The surface this binder covers is a patchwork of helix, strand and loop, with nonpolar side chains lying among charged and polar ones. It belongs to a phospholipase D-like domain-containing protein from Natrialbaceae, possibly a single domain of the full protein. The structures here are computed models, so read every effect on binding as a prediction, not a measurement.

Target sequence: MARTFSIHSDHIASFLGTAFLNADRVVIVSPWVSDITVQFPETDQLSHRELQLSEAVRSFDVDVWFIVDPEQDDHNRLRRSALLPRVSDVAHIRAVENLHAKAIVTDQVLYQGSANVTYRGLNVNIELCDIRENEHGSAKDFLEERLQIQF

Starting binder, an 87-residue helical miniprotein: MEELKEEIDKVFEEAEELLKSFAEEAKDNPSSLKSYKLIMKIILGFFFSSLLAAFKPFGLEDEVLKEYKKLQKKLDEYFEKVAKENQ

Structure prediction before any mutation:
Amino acid sequence: MARTFSIHSDHIASFLGTAFLNADRVVIVSPWVSDITVQFPETDQLSHRELQLSEAVRSFDVDVWFIVDPEQDDHNRLRRSALLPRVSDVAHIRAVENLHAKAIVTDQVLYQGSANVTYRGLNVNIELCDIRENEHGSAKDFLEERLQIQF
Amino acid sequence: MEELKEEIDKVFEEAEELLKSFAEEAKDNPSSLKSYKLIMKIILGFFFSSLLAAFKPFGLEDEVLKEYKKLQKKLDEYFEKVAKENQ
């Protein structure tokens, strides 16, 4: 049985940074998303350790997917995400009805928990957050088998 | 201050022991080796961010970064060693 590690919600920022540096695909499952600061545990220069999520999506050769609540991708709603228009030309965006799950999934590792990928989810709310091996073997299989989301 | 630099050294020595222990655990699950390495990178990233915040008021960011670079190199070395032993 693979180990699960409890993390603090602000550690999601560096989970994403490590995922962008090491994974071929990053699937962000979060009903609500915002242009949060991603932290990179890079060793060469302190000044290059942070990018906004919109910048990170553009900066790495990574297949990025956002799976979100329909209101986040609805240009006619006041609650639409400011992030998604900034990345729609380089990332895949999919609206899923009745989405409440929160996960960041790669083929090797995943985050799952209560926190959305938003400023409040990372920095304000009291959340439960775990990281673990992706025992499904791929992001696709995790989405289809665990979440019943056709990928 | 030398006392704070010694504290940084001690904290990173403890982190290295955790890394060795986790790499040894990966021997029991050789098909998970890549995932275990990535999880350890993630956990060490949290550790580094926390240490930067703790030592930033004392002007010791560069000392923390120096030790972190050494630890990342050791991570690669320990997991490569485990990978070779599983062949």
């Amino acid at each position: 049985m693979a180990r699960t590690f409890s993390i603090h919600s602000d550690h999601i920022a560096s989970f994403l940074g490590t995922a962008f540096l090491n994974a071929d695909r990053v699937v962000i499952v979060s009903p609500w998303v915002s242009d949060i600061t991603v932290q990179f545990p890079e060793t060469d220069q302190l000044s290059h350790r942070e990018l906004q999520l919109s910048e990170a999506v553009r900066s790495f050769d990574v297949d990025v997917w956002f799976i979100v609540d329909p209101e986040q991708d609805d240009h006619n709603r006041l609650r639409r995400s400011a992030l998604l228009p900034r990345v729609s030309d380089v990332a895949h965006i999919r609206a899923v009805e009745n989405l409440h799950a929160k996960a960041i999934v790669t083929d090797q590792v995943l985050y799952q928990g209560s926190a959305n990928v938003t400023y409040r989810g990372l920095n304000v709310n009291i959340e439960l957050c775990d990281i673990r091996e992706n025992e499904h073997g791929s992001a696709k299989d995790f989405l289809e088998e665990r979440l019943q989301i056709q990928f | 201050m030398e006392e704070l630099k010694e504290e940084i050294d001690k904290v990173f020595e403890e982190a290295e022991e955790l890394l060795k222990s986790f790499a040894e655990e990966a021997k029991d699950n050789p098909s998970s080796l890549k995932s275990y390495k990535l999880i350890m990178k993630i956990i060490l990233g949290f550790f580094f961010s926390s240490l930067l915040a703790a030592f930033k008021p004392f002007g010791l960011e560069d000392e923390v970064l120096k030790e972190y670079k050494k630890l990342q190199k050791k991570l690669d070395e320990y997991f490569e060693k485990v990978a070779k032993e599983n062949q």

The binder's second helix lies across the target's Phe5, Phe15, Val109 and Ile131. Its first helix reaches the target's Arg3, and its third meets the target's loop around Pro41. All mutations are in the binder, and each variant is built on and compared with the reference, the best design so far.

Problem: What does E25D/I43L do to the interaction with the target?

Solution: Nothing notable; the interaction is predicted to hold. On the first helix, the shorter Asp25 keeps glutamate's salt bridge to the target's Arg3. On the second, Leu43 rests against the target's Phe5 as isoleucine does. Both swaps preserve the chemistry, and the starting design remains the reference.

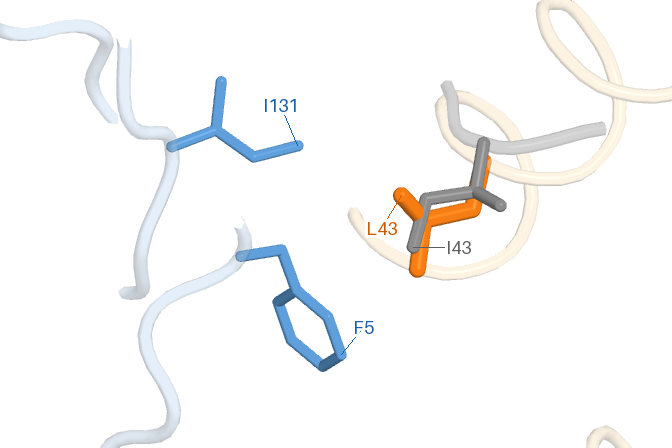
I43L near the target's Phe5 and Ile131, with the old side chain gray, the new one orange and target residues blue. Only one of the repeated predictions is pictured each time, with dashes for its possible hydrogen bonds; the text follows the consensus of the predictions, so the two can differ.

Problem: What does E25D/Y36L do to the strength of the complex?

Solution: Little, by prediction, and the reference stands. Asp25 again pairs with the target's Arg3. The second helix's Tyr36 only grazes the target's Glu133, so little seems lost when leucine makes no lasting contact there. The binder's Phe48 also leaves the target's Arg49.

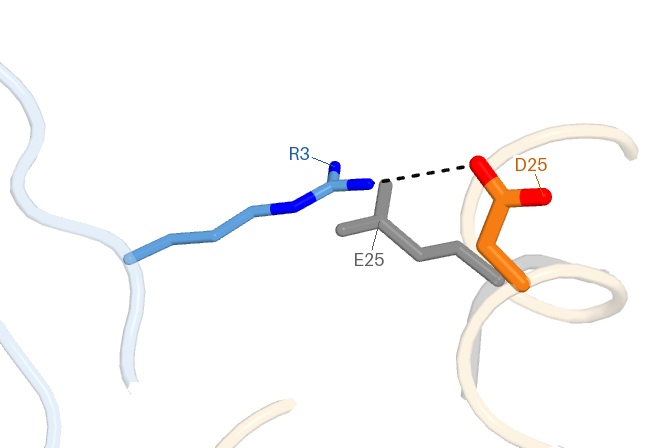
E25D beside the target's Arg3.

Problem: Does the E25D/L38Q variant still hold onto the target as well as before?

Solution: No, it is predicted to hold on less well and is dropped. Asp25 keeps its salt bridge, but where the second helix's Leu38 nestles against the target's Asn22 and Val109, glutamine only brushes them and Gln108. Since both earlier variants tolerate E25D, the likely cause is a polar amide replacing nonpolar packing.

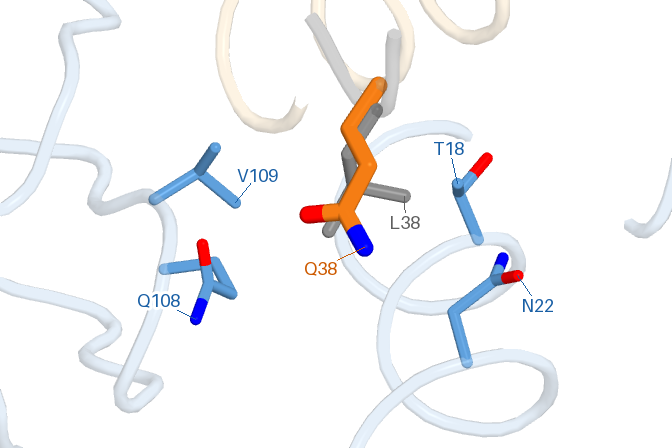
L38Q among the target's Thr18, Asn22, Gln108 and Val109.

Problem: How does I39L compare with the reference?

Solution: It probably outperforms the reference, and takes its place. On the second helix, Ile39 contacts the target's Phe5, Val109 and Arg132. Leucine trades Phe5 for Ile131, which the binder's Ile42 gives up. Leucine branches farther from the backbone, which may fit this nonpolar patch better and generally suits a helix.

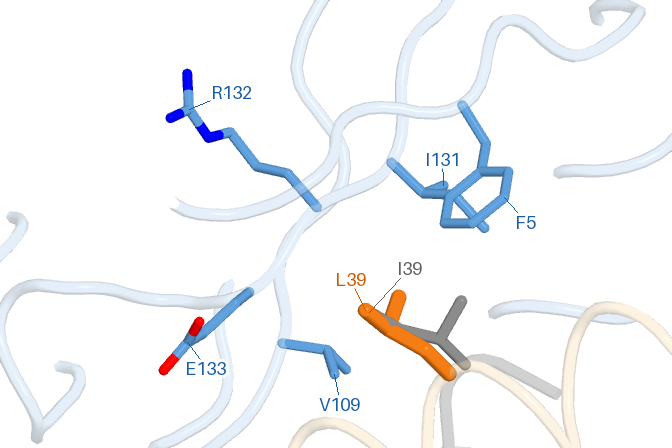
I39L with the target's Phe5, Val109, Ile131 and Arg132.

Problem: Would Y36L/Y78R be a gain or a loss for binding?

Solution: A predicted gain, and both mutations carry forward. Leu36 now lies against the target's Glu133, which tyrosine only skims, while position 78 on the third helix makes no lasting contact as either residue. The binder's Ser35 moves its hydrogen bond from the target's Gln108 backbone to Glu133, and its Ser21 gains one to the target's Arg3, though its Glu25 comes close to the like-charged Glu133. Neither mutation can be credited alone.

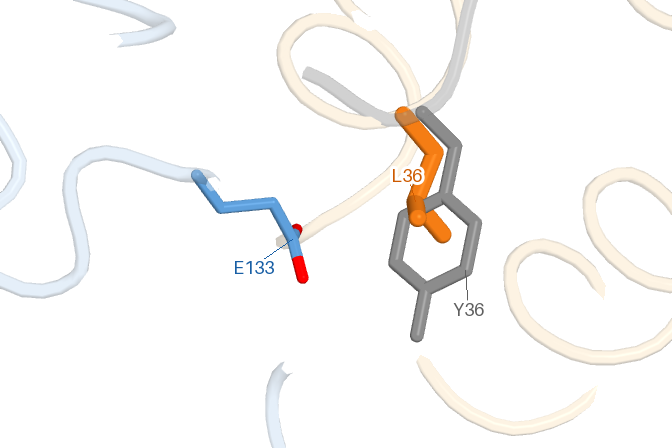
Y36L beside the target's Glu133.

Problem: Would the S35H/L36H variant outcompete the reference for the target?

Solution: No, it is predicted to lose badly and is discarded. In the reference, both second-helix residues touch the target's Glu133, and Ser35 also hydrogen-bonds to it and sits against Gln108. The variant cannot be placed reliably on the target, so its contacts are unknown. Two bulky rings may crowd this spot.

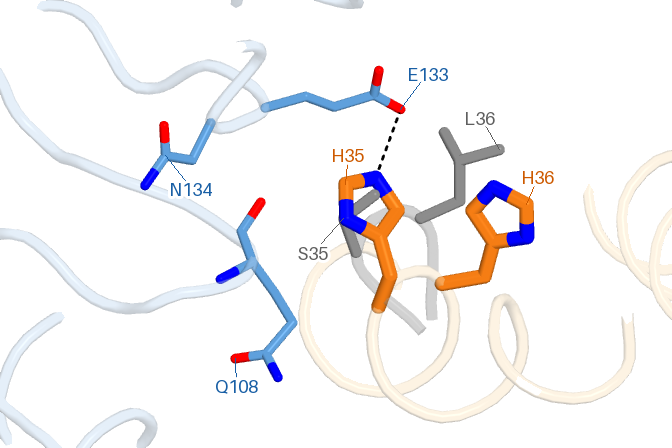
S35H/L36H near the target's Gln108, Glu133 and Asn134.

Problem: What does Y68E do to the interaction with the target?

Solution: It loosens the predicted interaction greatly and is rejected. The third helix's Tyr68 lies against the target's Pro41 and Glu42. Glutamate keeps Glu42 and gains a salt bridge to the target's Arg49, but loses Pro41, while the binder's Lys41 loses its hydrogen bond to the target's Asn22. Aromatic rings stack well on proline, and an ion pair seems a poor substitute.

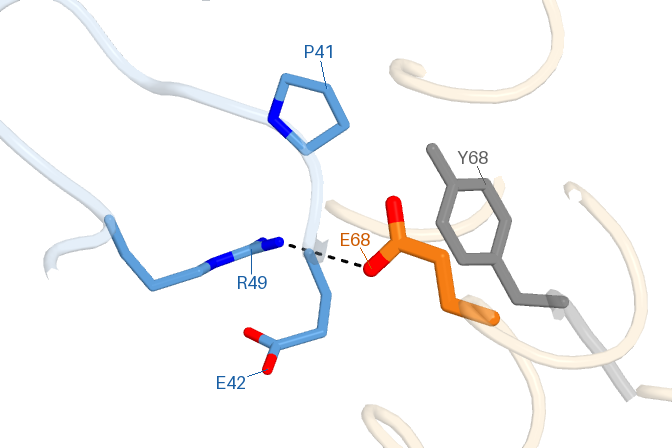
Y68E with the target's Pro41, Glu42 and Arg49.

Problem: What does S49H do to the strength of the complex?

Solution: Nothing notable is predicted, so serine stays. The second helix's Ser49 has no persistent contact, whereas histidine reaches the target's Gln39, and the binder's Phe46 picks up the target's Phe15. There appears to be room for a ring, but no reward.

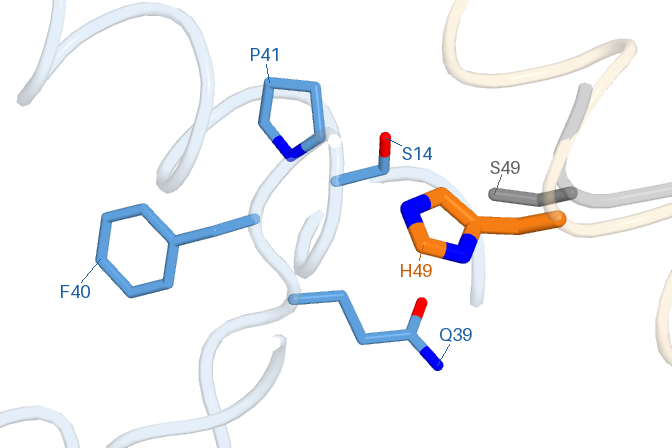
S49H near the target's Ser14, Gln39, Phe40 and Pro41.

Problem: Does the S21K variant hold onto the target as well as before?

Solution: Yes, about as well in the model, and the reference is unchanged. The first helix's Ser21 hydrogen-bonds to the target's Arg3, while lysine, positive like arginine, finds no partner. The binder's Leu38 also slips off the target's Gln108. Both contacts appear dispensable.

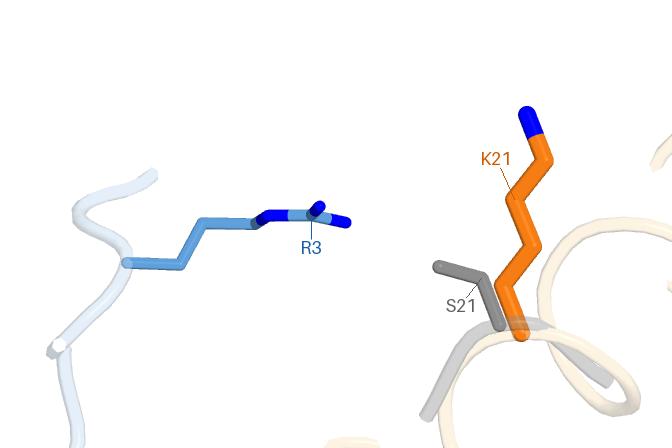
S21K beside the target's Arg3.

Problem: How does S50D measure up against the reference?

Solution: It probably outperforms the reference and is carried forward. The second helix's Ser50 scarcely reaches the target's His11, but aspartate hydrogen-bonds to it, a carboxylate being a good acceptor for histidine's ring NH. The binder's Phe46 also gains the target's Phe15, but it does so with S49H too, making the hydrogen bond the likelier explanation.

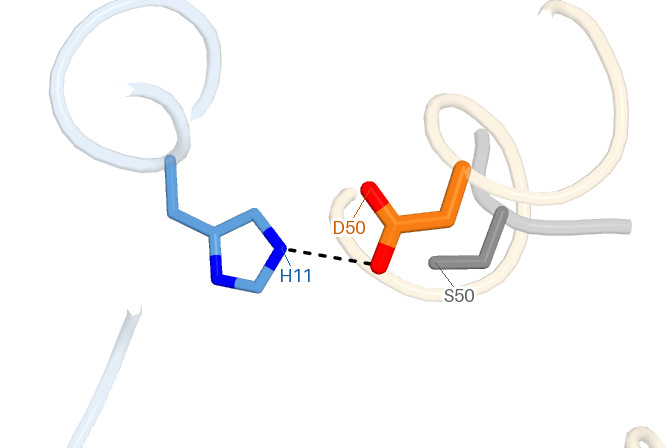
S50D beside the target's His11.

Problem: Would S21E/S32R be a gain or a loss for binding?

Solution: A computed gain, giving a new reference. Two hydrogen bonds become salt bridges: Glu21 pairs with the target's Arg3, and Arg32, in the loop before the second helix, with the target's Glu133. The binder's Glu25 gives up Arg3 but also escapes Glu133, and its Phe46 leaves the target's Phe15. Better-matched charges plausibly help, though the two mutations' shares cannot be separated.

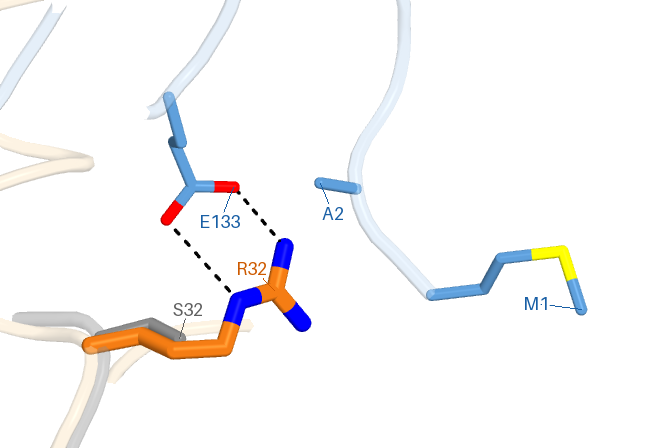
S32R near the target's Met1, Ala2 and Glu133.

Problem: Would Y68E, made on this new reference, outcompete it?

Solution: No, it is expected to lose, and tyrosine stays. Tyr68 both rests on the target's Pro41 and hydrogen-bonds to its backbone. Glutamate shifts both contacts to the target's Glu42 and pairs with Arg49, while the binder's Lys41 loses its salt bridge to Glu42. Again, polar contacts do not seem to replace the ring.

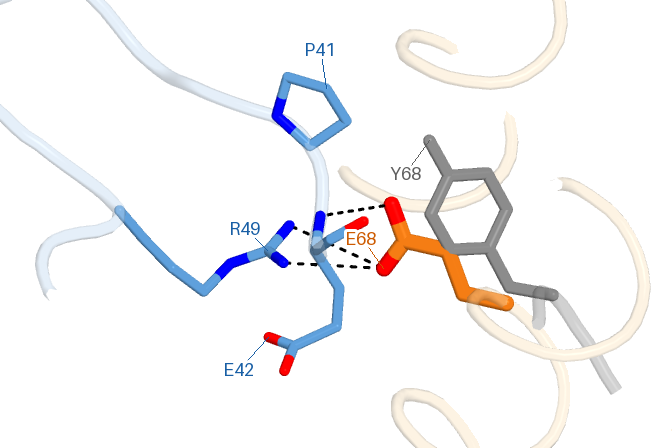
Y68E among the target's Pro41, Glu42 and Arg49.

Problem: What does L18S do to the interaction with the target?

Solution: It loosens the modelled interaction and is set aside. The first helix's Leu18 only grazes the target's Arg3, and serine makes no lasting contact. Arg3 switches from the binder's Glu21 to its Glu25 and Phe22, and the binder's Leu39 and Lys41 lose the target's Arg132 and Glu42, respectively. The direct contact explains little; perhaps leucine helps hold the binder's helices in place.

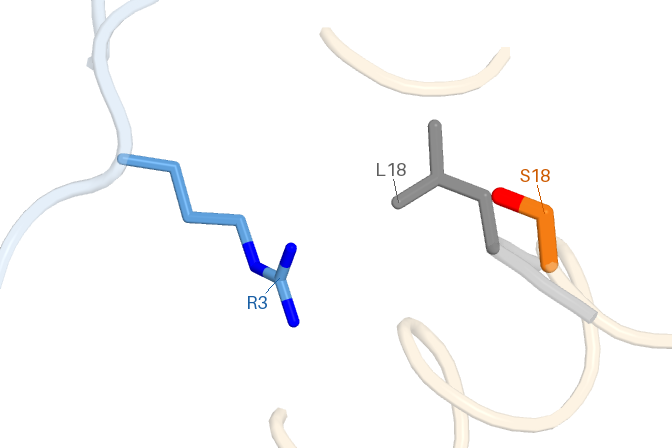
L18S near the target's Arg3.

Problem: What does A53K do to the strength of the complex?

Solution: Its predicted strength hardly changes, so alanine stays. The second helix's Ala53 makes no regular contact, while lysine forms a salt bridge with the target's Asp10. An ion pair at the rim may barely repay the cost of shedding water and ordering a flexible side chain.

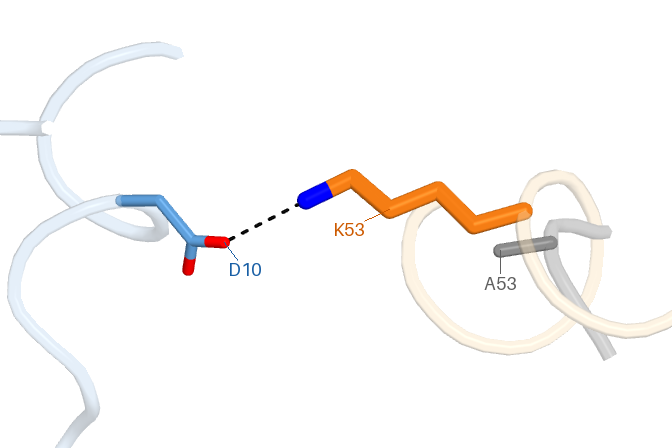
A53K beside the target's Asp10.

Problem: Does the N29D/Y68E variant still hold on as well as the reference?

Solution: No, its predicted hold is weaker, and it is dropped. Loop position 29 stays clear of the target as either residue. Glu68 again exchanges the target's Pro41 for Glu42 and Arg49, and the binder's Lys41 loses the target's Asn22 and Glu42. Y68E alone behaves similarly, so it probably accounts for the result.

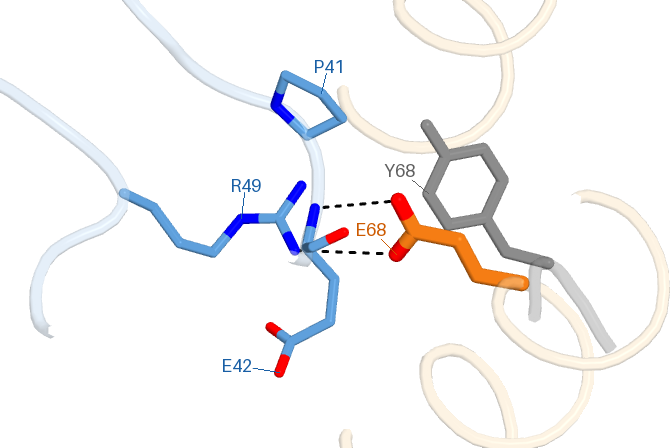
Y68E facing the target's Pro41, Glu42 and Arg49.

Problem: How does S49H fare against the present reference?

Solution: It probably matches the reference and is not adopted. Ser49 skims the target's Gln39 and Pro41, while histidine settles against both and Phe40, hydrogen-bonding to the Phe40 backbone. The binder's Lys41 loses its salt bridge to the target's Glu42. Once more, a fuller fit here brings no evident benefit.

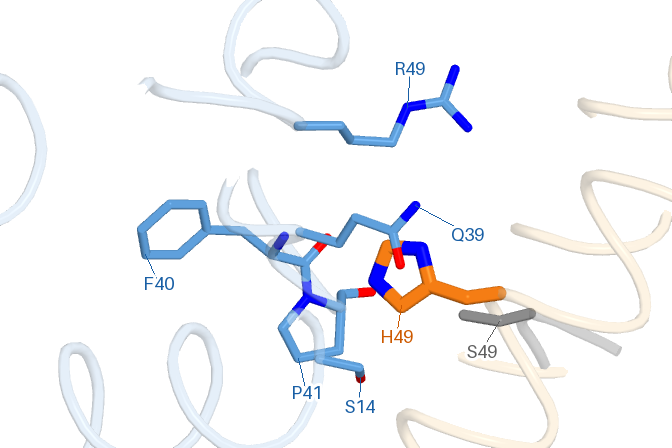
S49H with the target's Gln39, Phe40, Pro41 and Arg49.

Problem: Would F46I/Y68E be a gain or a loss for binding?

Solution: A predicted loss, so neither is kept. The second helix's Phe46 spans the target's Ile7, His11 and Ile131, but the smaller isoleucine retains only His11. Glu68 touches the target's Pro41 this time, alongside Glu42 and Arg49, yet lacks tyrosine's hydrogen bond to it. Because Y68E loses by itself, any cost of F46I is uncertain.

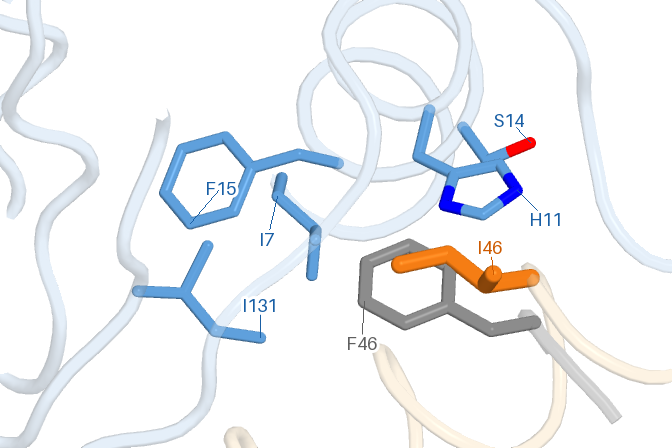
F46I among the target's Ile7, His11, Ser14, Phe15 and Ile131.

Problem: Would the E21T/L52M variant outcompete the reference?

Solution: Plausibly not; they look evenly matched in the model, and the reference stays. Thr21 gives up glutamate's salt bridge to the target's Arg3, but the binder's Glu25 takes it over, which may compensate. On the second helix, Met52 loses only leucine's glancing contact with the target's Leu46.

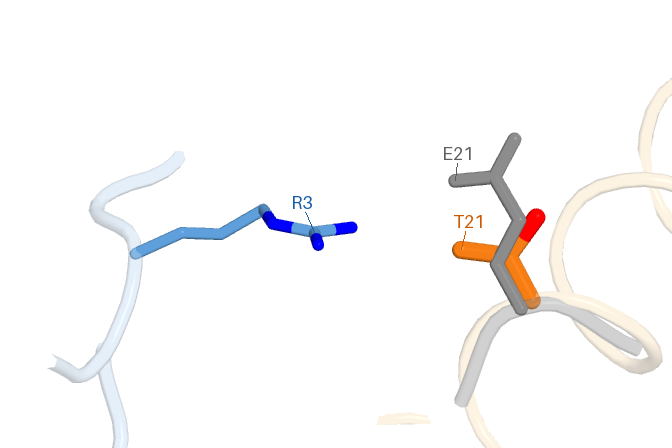
E21T beside the target's Arg3.

Problem: What does S49H/Y68E do to the interaction with the target?

Solution: It loosens the predicted interaction sharply and is rejected. His49 hydrogen-bonds to the target's Gln39, and Glu68 contacts the target's Pro41, Glu42 and Arg49 without tyrosine's bond to the Pro41 backbone. Farther off, the binder's Ser35 and Phe22 lose the target's Glu133 and Phe5, respectively. The drop exceeds that of Y68E alone on this reference, perhaps because the pair shifts the whole binder.

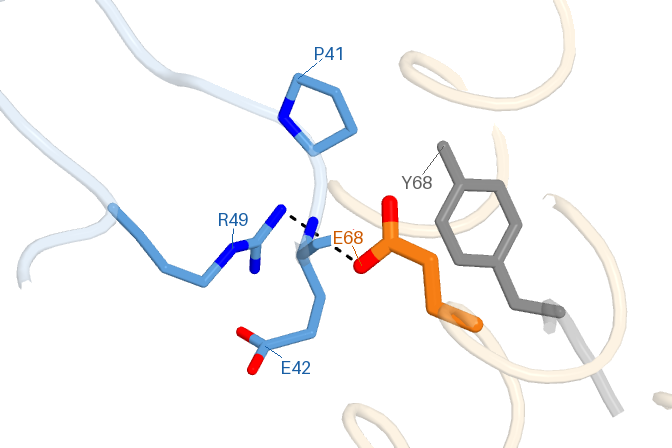
Y68E next to the target's Pro41, Glu42 and Arg49.

The best design overall carries S21E/S32R/Y36L/I39L/S50D/Y78R. It has a confidently modelled interface and is predicted to bind far better than the start.

Final binder: MEELKEEIDKVFEEAEELLKEFAEEAKDNPSRLKSLKLLMKIILGFFFSDLLAAFKPFGLEDEVLKEYKKLQKKLDERFEKVAKENQ

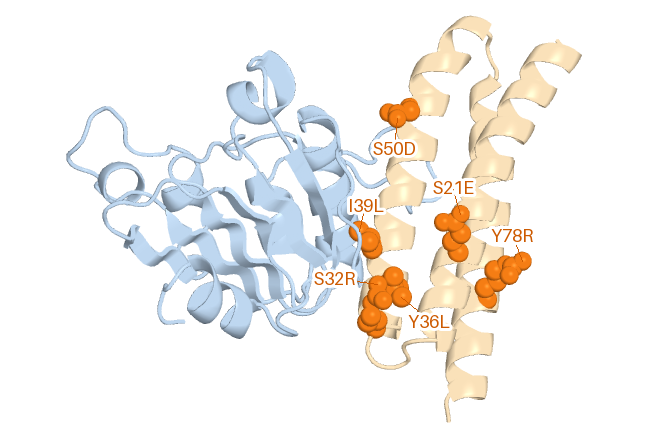
The final complex, with the target pale blue, the binder pale orange and side chains that differ from the start as orange spheres.

What, then, does this target want? The predictions favor a nonpolar center, with the binder's Leu38, Leu39, Ile42, Ile43 and Phe46 covering the target's Phe5, Ile7, Phe15, Val109 and Ile131. Leucine is preferred to isoleucine at 39, and either seems acceptable at 43. They also favor tyrosine at 68, against the target's Pro41, and leucine at 18, despite its slight contact.

Around this center, the favored designs offer Asp50 to the target's His11, an acid at 21 or 25 to its Arg3, and Arg32 with a small Ser35 to its Glu133. Leu36 and Arg78 are supported only as a pair, and extra contacts from 49 or 53 bring no predicted gain. The models argue against glutamate at 68, serine at 18, histidines at both 35 and 36, and probably a polar side chain at 38.